Sequential mutation of a nanobody against dihydrolipoamide acyltransferase

The target was dihydrolipoamide acyltransferase from Betaproteobacteria, possibly one domain of it: MSRIVEVRIPKFPECWDSCGNCANGEVVVDDVLVLPGDRVEREDNLIVLETGKVALDIPTPSDGRVVELHVAAGDAVNEGQLILTLEIA

The starting nanobody, numbered sequentially along the chain shown, was: QVQLVESGGGLVQSGDSLRLSCTASGRTSSIDAYGWYRQAPGKRRELVADILSSGRTIYADSVKGRFTISRDNTKDTVYLQMNSLKPEDTAVYYCNALVFPDLDDYWGKGTQVTVSS

Predicted structure:
């Protein structure tokens, strides 16, 4: 049996200051590593974000097949924003 | 961490309506999405309806136009409104919740729906 799930931008890692925000300024999609129809396994990277300090690889939370992309390289993004939909078994 | 309790099942006649409820408890702020599944005797469990974190809904073809999934986040409850019930809808109906961040799922114990002709 299969279902569609929505994969979202996770909370960014804690930084050294106490605010819990490591991103400086706008967070931008640097690269999209998958296409609709691609099969992915848990922990495979889906996109790369540029935070102004580091590049962050964003992994899939589950095995599945990519259905729809909702971001593209160059897009500004926020925590919780939809990245893509995944069909999981 | 998350417990799901279904209610609203029962015995009805063909053409009747039922509304199923599923109330979540525990770490409900972690719930990303809900679904309703059903399993008839001798058959595999099948998707009936999903409601995604965005509010987008997905229905099995066999129930489109007759069933409606909805959620009330203030009550941590998901509903399945089942109209124009048919004997083929007879099954145990299970609530499912997907939990952020791992998208692990949790299941209720199910509620029986029986539709007589």
């Amino acid at each position: 049996m299969s279902r569609i799930v929505e994969v979202r931008i996770p909370k960014f890692p804690e930084c050294w200051d106490s605010c819990g925000n490591c991103a400086n300024g706008e967070v931008v999609v640097d690269d999209v590593l998958v296409l609709p129809g691609d099969r992915v396994e848990r922990e495979d990277n889906l996109i790369v974000l540029e935070t102004g300090k580091v590049a962050l690889d964003i992994p899939t939370p589950s095995d599945g097949r990519v259905v729809e992309l909702h971001v593209a390289a160059g897009d500004a993004v926020n925590e919780g924003q939809l990245i893509l939909t995944l069909e999981i078994a | 961490q998350v417990q799901l309790v279904e209610s609203g099942g029962g015995l009805v006649q063909s053409g009747d309506s039922l509304r199923l409820s599923c109330t979540a408890s525990g770490r409900t702020s972690s719930i990303d999405a809900y679904g309703w599944y059903r399993q008839a005797p001798g058959k595999r469990r099948e998707l009936v309806a999903d409601i995604l974190s965005s509010g987008r809904t997905i229905y099995a073809d066999s129930v489109k136009g007759r069933f409606t999934i909805s959620r009330d986040n203030t009550k941590d409850t998901v509903y399945l409104q089942m109209n124009s019930l048919k004997p083929e809808d007879t099954a145990v109906y299970y609530c499912n919740a997907l939990v952020f961040p791992d998208l692990d799922d949790y299941w209720g114990k199910g509620t029986q729906v029986t539709v007589s002709s």

All structures and binding outcomes reported here were computed; none was measured.

1. The first round tested the mutation Y to N at position 34, in CDR1. In the starting design, the binder's Y34 made only slight contact with R3 of the target. Introduced into the binder, the mutation gave a predicted affinity that was conserved, and the starting design remained the incumbent. N34 touched target R3 just as lightly. A residue with so little contact probably had little to lose.

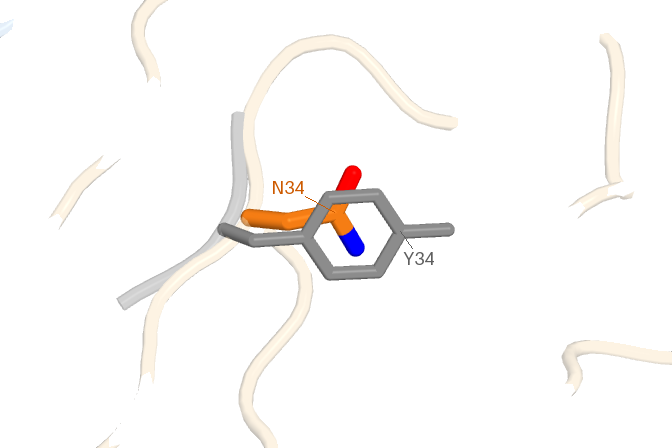
Close-up of Y to N at position 34, with the old side chain in gray and the new one in orange; no target residue is close enough to be drawn. Throughout, dashed lines are the polar contacts of just the one model drawn; the text goes by what most predictions agree on, which may be fewer bonds.

2. The second round tested L to N at position 52, in CDR2, where the binder's L52 lay against target residues I4 and E6. The variant was a drop, predicted to bind the target worse, and the incumbent stayed as it was. No reliable placement of the mutant was predicted, so its contacts could not be read. A likely reason is that N put a polar amide where L had offered I4 a greasy surface.

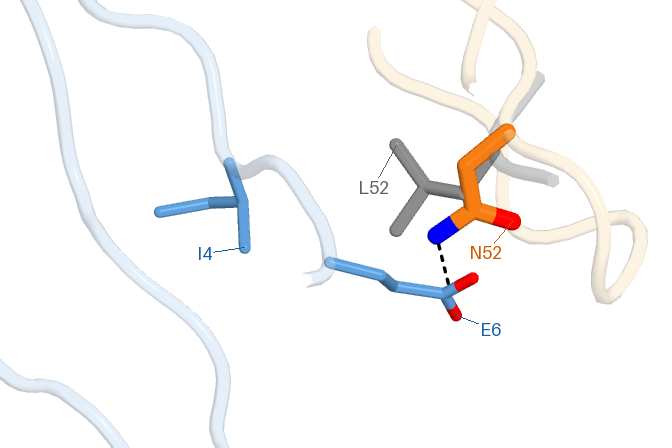
Close-up of L to N at position 52, with target residues I4 and E6.

3. The third round tested D to I at position 50, also in CDR2. The binder's D50 formed a salt bridge with target R3. When the mutation was introduced into the incumbent, predicted binding declined, and the change was not kept. The predicted pose was too uncertain to show what I50 touched. The likely cost was electrostatic: I carries no charge to pair with R3, and the neighboring contact to R3 from N96 was neutral too.

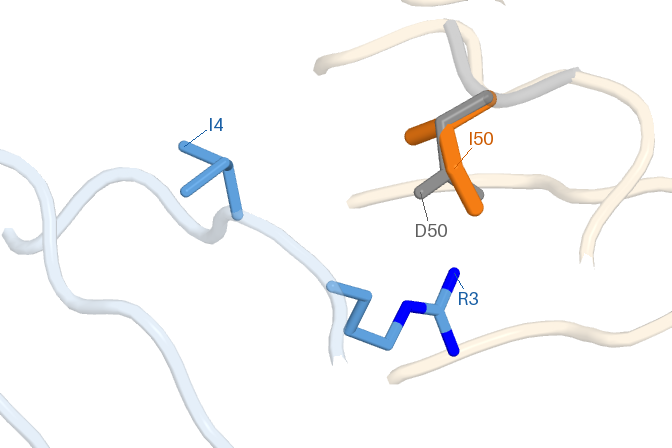
Close-up of D to I at position 50, the variant laid onto the earlier design's pose, with target residues R3 and I4.

4. The fourth round tested L to F at position 103, in CDR3, where the binder's L103 rested on target V5 and P61. I would call this mutation a predicted winner for binding the target, and the design carrying F103 became the incumbent. F103 kept the same two partners. The gain may reflect the larger nonpolar surface that an aromatic ring offers V5 and P61.

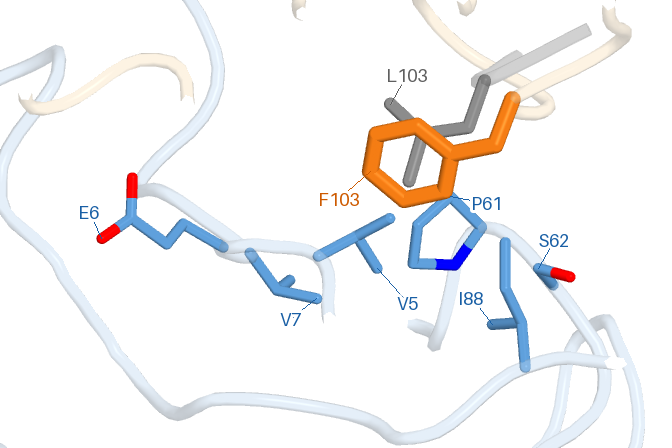
Close-up of L to F at position 103, with target residues V5, E6, V7, P61, S62 and I88.

5. The fifth round combined four mutations: Y to N at position 34, D to N at position 50, Y to E at position 59 and N to D at position 96. Beforehand, Y34 grazed target R3, D50 held it in a salt bridge, N96 hydrogen-bonded to it, and Y59 had no steady contact. Introduced together, they gave a predicted affinity that was improved, and the quadruple mutant became the incumbent. D96 now formed the salt bridge with R3, while N50 lightly touched M1, R3 and I4 of the target, and E59 grazed M1. The binder's L47, I58 and A60 gained contacts around M1 and R3, though Y37 no longer lay against R3. The acid facing R3 had in effect moved from position 50 to 96, which may have helped, but the round cannot divide the credit among the four.

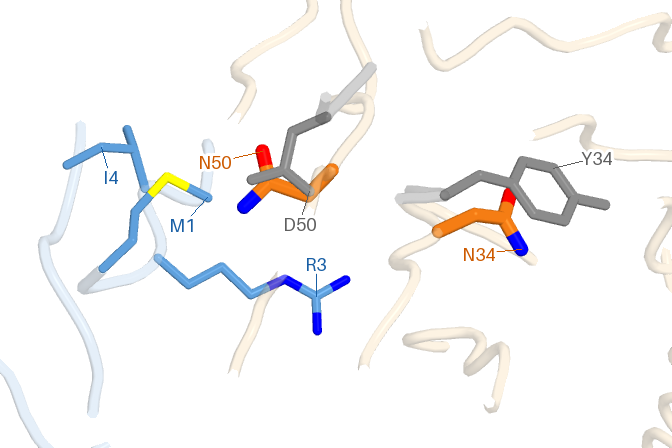
Close-up of D to N at position 50 and Y to N at position 34, with target residues M1, R3 and I4.

6. The sixth round tested V to L at position 99, in CDR3, a binder residue with no steady contact to the target. The variant was a keeper, predicted to bind the target better, and it became the incumbent. L99 made no steady contact either. The differences appeared at its neighbors: P101 now met target P10, and F103 reached V7. The effect was therefore probably indirect, with the slightly larger side chain altering how the loop sat.

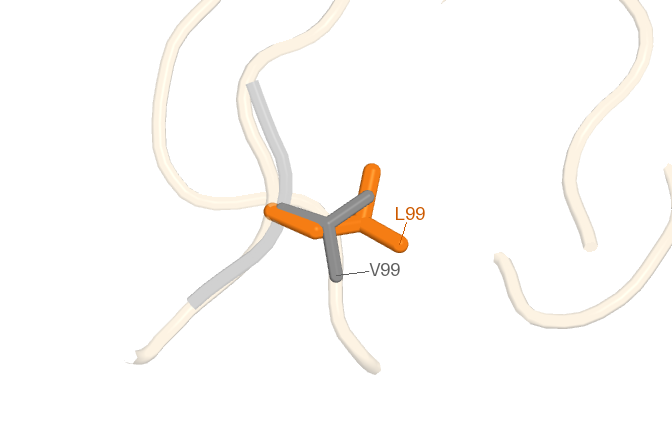
Close-up of V to L at position 99; no target residue is close enough to be drawn.

7. The seventh round combined E to F at position 59, D to S at position 96, L to K at position 98 and F to Y at position 103. In the incumbent, E59 grazed target M1, D96 held R3 in a salt bridge, L98 lay against R3, and F103 covered V5, V7 and P61. When the four were introduced into the incumbent, predicted binding declined sharply, and they were dropped. No dependable pose emerged. Removing an acid and adding a base near the positively charged R3 would be expected to hurt, but the four effects cannot be separated.

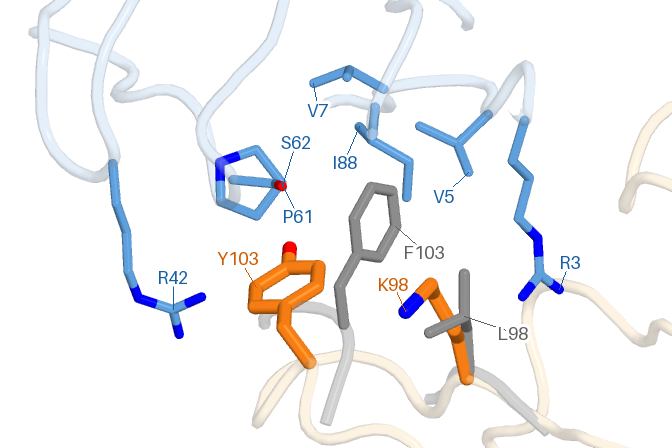
Close-up of F to Y at position 103 and L to K at position 98, the variant laid onto the earlier design's pose, with target residues R3, V5, V7, R42, P61, S62 and I88.

8. The eighth round tested G to P at position 35, in CDR1, where the binder's G35 made slight contact with target R3. I would call this mutation a heavy predicted loser for binding the target, and the incumbent was retained. The mutant could not be placed with confidence. P is bulkier and more rigid than G, and this position may tolerate neither property.

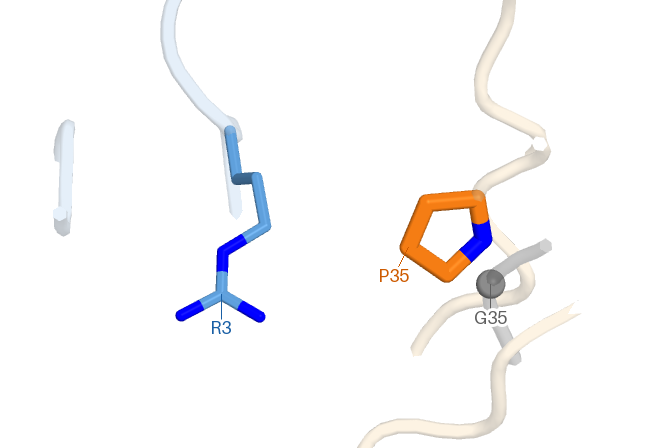
Close-up of G to P at position 35, with target residue R3.

9. The ninth round combined G to V at position 35, S to Y at position 54, I to Y at position 58 and D to S at position 96. G35 touched target R3 lightly, S54 hydrogen-bonded to E6 through both backbone and side chain, I58 sat against M1 and I4, and D96 paired with R3. Introduced together, they gave a predicted affinity that was badly compromised, and the incumbent stood. The pose was unreliable. Loss of the negative charge facing R3 is one plausible contributor among four changes.

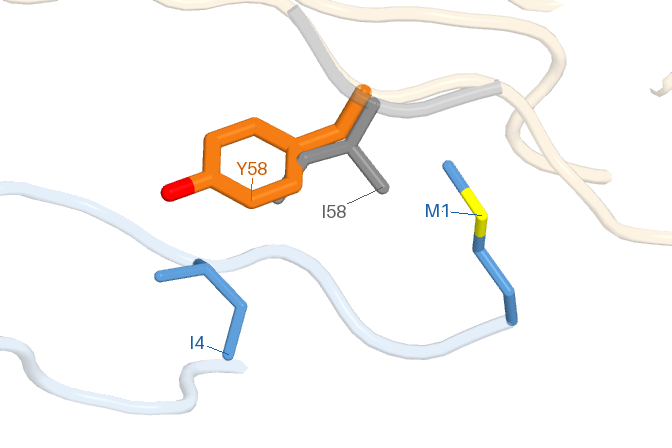
Close-up of I to Y at position 58, the variant laid onto the earlier design's pose, with target residues M1 and I4.

10. The tenth round combined D to F at position 32, S to A at position 53, F to D at position 100 and D to V at position 102. D32 formed a salt bridge with target R8; S53 hydrogen-bonded to E6 and R8; F100 lay against R8 and P10; and the backbone of D102 hydrogen-bonded to R42. The variant was a severe drop, predicted to bind the target far worse, and was discarded. Its contacts could not be resolved. The set removed both the charge partner and a hydroxyl near R8, a plausible but unproven cause.

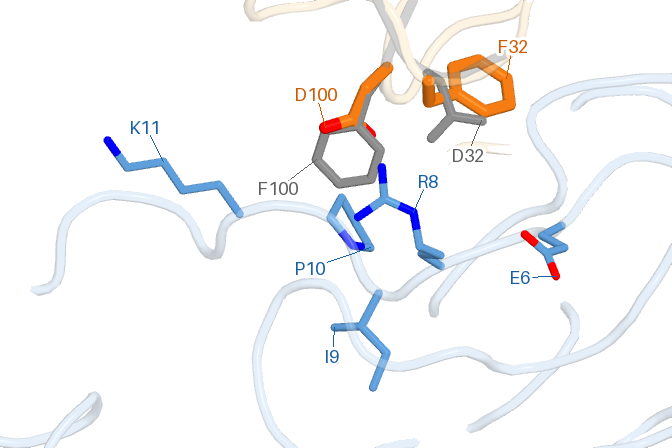
Close-up of D to F at position 32 and F to D at position 100, the variant laid onto the earlier design's pose, with target residues E6, R8, I9, P10 and K11.

11. The eleventh round combined D to V at position 32, G to Q at position 35, S to V at position 53 and L to S at position 98. The first and third replaced polar partners of target R8 and E6; G35 and L98 both met R3, G35 only slightly. When the set was introduced into the incumbent, predicted binding fell steeply, and the incumbent was unchanged. Again no firm pose was predicted. V can neither pair with a charge nor hydrogen-bond through its side chain, which may have mattered at 32 and 53.

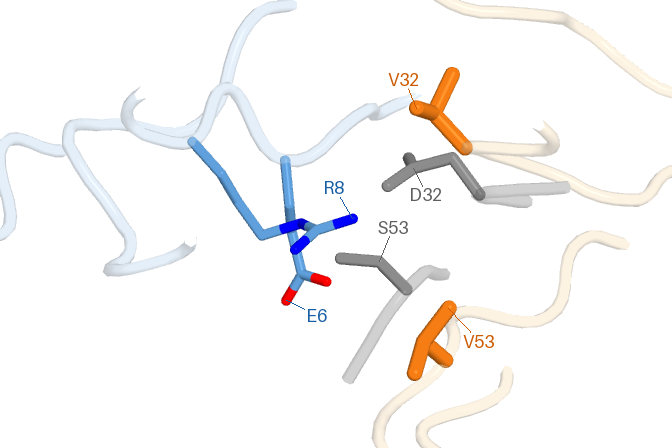
Close-up of S to V at position 53 and D to V at position 32, the variant laid onto the earlier design's pose, with target residues E6 and R8.

12. The twelfth round tested L to D at position 98 alone, where the binder's L98 lay against target R3. I would call this mutation a strong predicted loser for binding the target, and L98 was kept. The mutant had no trustworthy pose. An acid near R3 might have been expected to help, so charge alone does not account for the result; loss of L's nonpolar surface may.

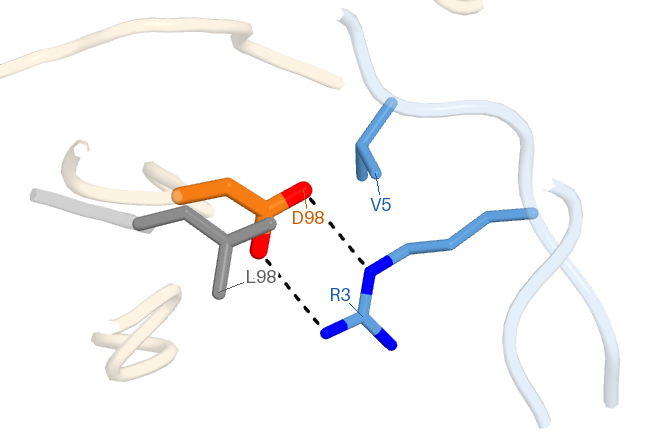
Close-up of L to D at position 98, with target residues R3 and V5.

13. The thirteenth round tested P to Q at position 101, in CDR3, where the binder's P101 rested on target P10. Introduced into the binder, it gave a predicted affinity that was greatly compromised, and P101 was retained. Q101 had no steady contact. F100 moved from R8 to V5 and P61, and both the D32 salt bridge with R8 and the D102 backbone hydrogen bond to R42 disappeared, while N50 gained a hydrogen bond to R3. Replacing rigid P with flexible Q may have unsettled the loop.

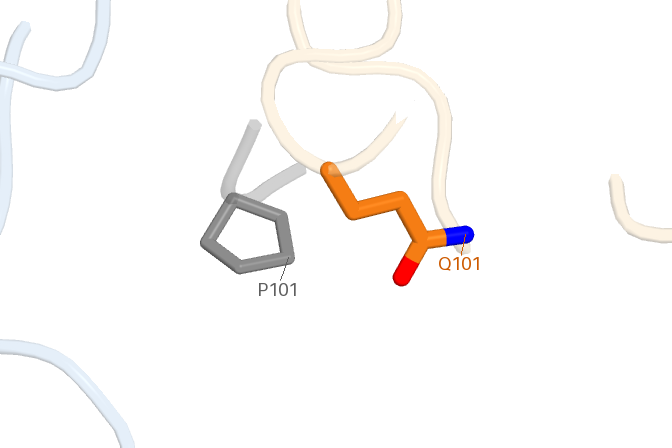
Close-up of P to Q at position 101, the old binder laid onto the new pose; no target residue is close enough to be drawn.

14. The fourteenth round tested N to S at position 50, where the binder's N50 lightly touched target R3 and I4. The variant brought no gain and no loss in predicted binding, and the incumbent was left alone. S50 made similarly light contact with M1 and R3. Both side chains are small, polar and uncharged, which probably explains the tie.

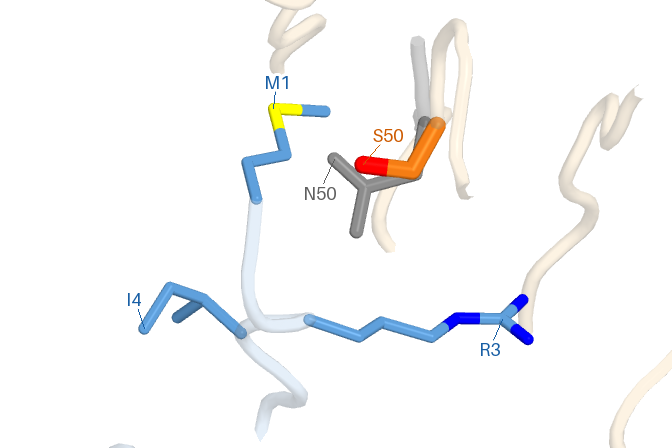
Close-up of N to S at position 50, with target residues M1, R3 and I4.

15. The fifteenth round combined N to Q at position 34, N to L at position 50, D to T at position 96 and F to W at position 103. N34 and N50 touched target R3 lightly, D96 formed its salt bridge, and F103 covered V5, V7 and P61. When the four were introduced into the incumbent, predicted binding dropped markedly, and none was kept. The pose was not dependable. T cannot replace the charge of D96, but the fault cannot be assigned to one change.

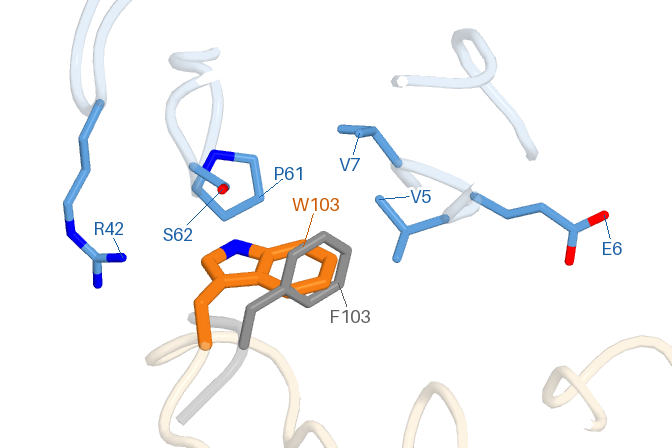
Close-up of F to W at position 103, the variant laid onto the earlier design's pose, with target residues V5, E6, V7, R42, P61 and S62.

16. The sixteenth round tested S to I at position 54, in CDR2, where the binder's S54 hydrogen-bonded to target E6 through both backbone and side chain. I would call this mutation a clear predicted loser for binding the target, by a large margin, and S54 stayed. No secure pose was found. I has no hydroxyl to offer the charged E6, the likeliest cost.

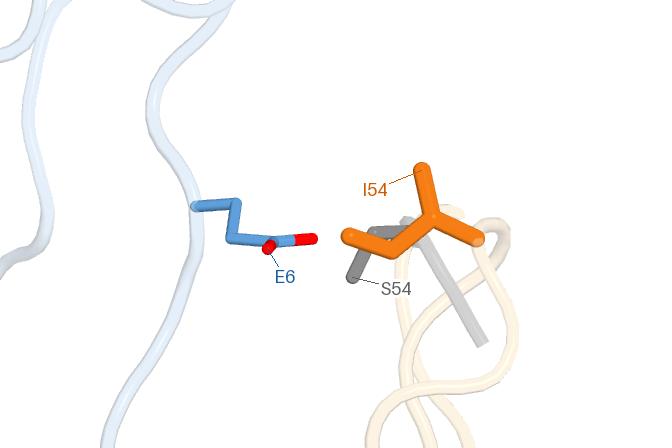
Close-up of S to I at position 54, the variant laid onto the earlier design's pose, with target residue E6.

17. The seventeenth round tested S to F at the same position, 54, with the same two hydrogen bonds to target E6 at stake. Introduced into the binder, it gave a predicted affinity that was severely compromised, and the incumbent held. The placement was again uncertain. F also lacks the hydroxyl, and is far bulkier than S.

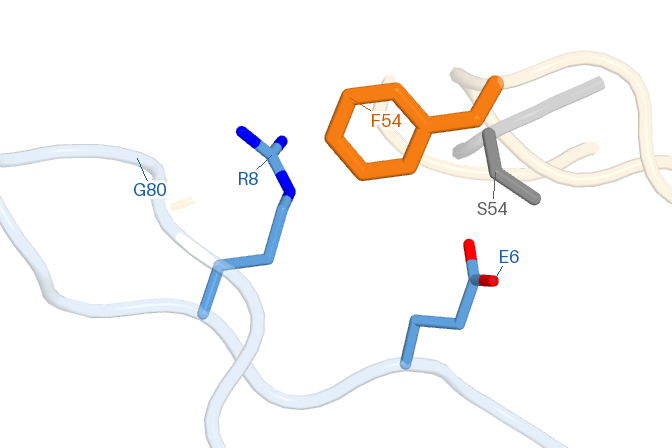
Close-up of S to F at position 54, the variant laid onto the earlier design's pose, with target residues E6, R8 and G80.

18. The eighteenth round tested N to T at position 34, where the binder's N34 made slight contact with target R3. The variant was a drop, predicted to bind the target far worse, and N34 was kept. T34 touched R3 just as lightly. N50 gained a hydrogen bond and closer contact with R3, while F103 exchanged V7 for S62. These modest shifts do not explain so large a loss.

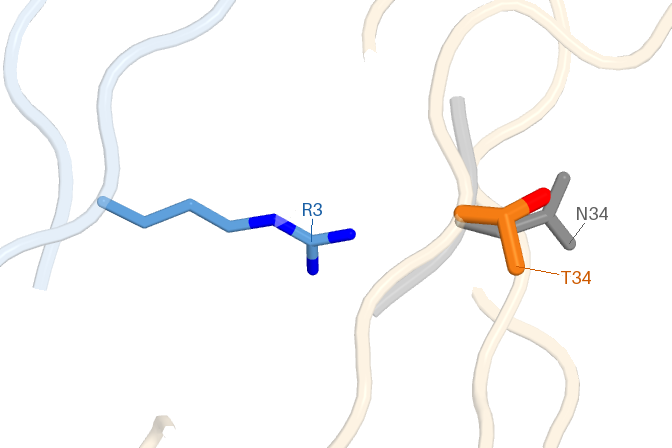
Close-up of N to T at position 34, with target residue R3.

19. The nineteenth round tested L to Q at position 98, where the binder's L98 lay against target R3. When it was introduced into the incumbent, predicted binding declined heavily, and the mutation was rejected. No confident placement was available. Q is polar but uncharged, so the loss is again consistent with a need for nonpolar surface here.

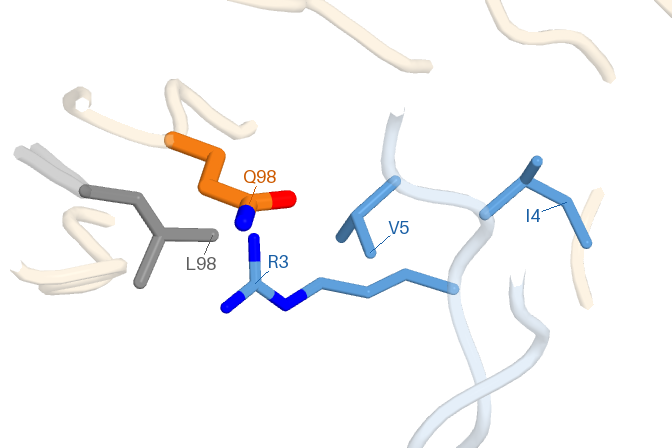
Close-up of L to Q at position 98, with target residues R3, I4 and V5.

The best design overall was the one established in round 6, predicted to bind far better than the start. It carried N34, N50, E59, D96, L99 and F103: QVQLVESGGGLVQSGDSLRLSCTASGRTSSIDANGWYRQAPGKRRELVANILSSGRTIEADSVKGRFTISRDNTKDTVYLQMNSLKPEDTAVYYCDALLFPDFDDYWGKGTQVTVSS

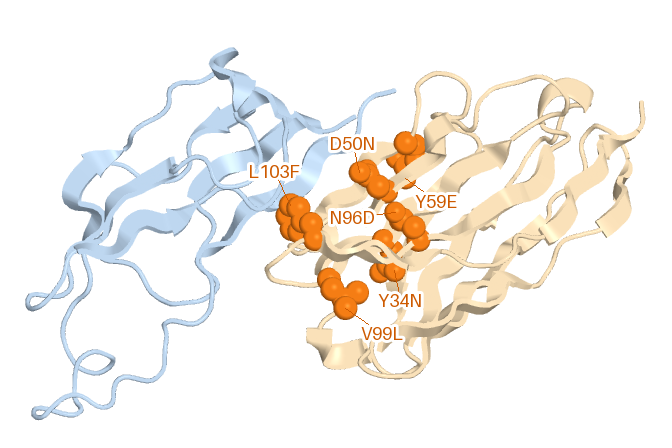
The whole final complex, with the target in pale blue, the binder in pale orange, and the side chains that differ from the start shown as orange spheres.

Taken together, the predictions favor a binder that meets this target's alternating charged and greasy residues in kind. Target R3 appears to want an acid: D50 served first and D96 later, although D96 was never tested alone. With D96 present, position 50 accepted small, polar N or S. D32 probably plays a similar part for R8, but was changed only in combinations. S54 should stay S for target E6, since I and F each failed there; S53 looks similar, on combined evidence only.

Nonpolar side chains are favored at 52, facing I4 and E6, and at 98, beside R3, where D and Q each failed. F at 103 suited V5, V7 and P61 better than L, while Y and W were tried only alongside other changes. P101 should be kept, and L99 helps without touching the target. Position 35 is best left as G. At 34, N matched Y in the starting design, yet T was much worse later for reasons the contacts do not show. The main things to avoid are polar replacements at 52 and 98, greasy ones at 54, and the loss of the acid facing R3.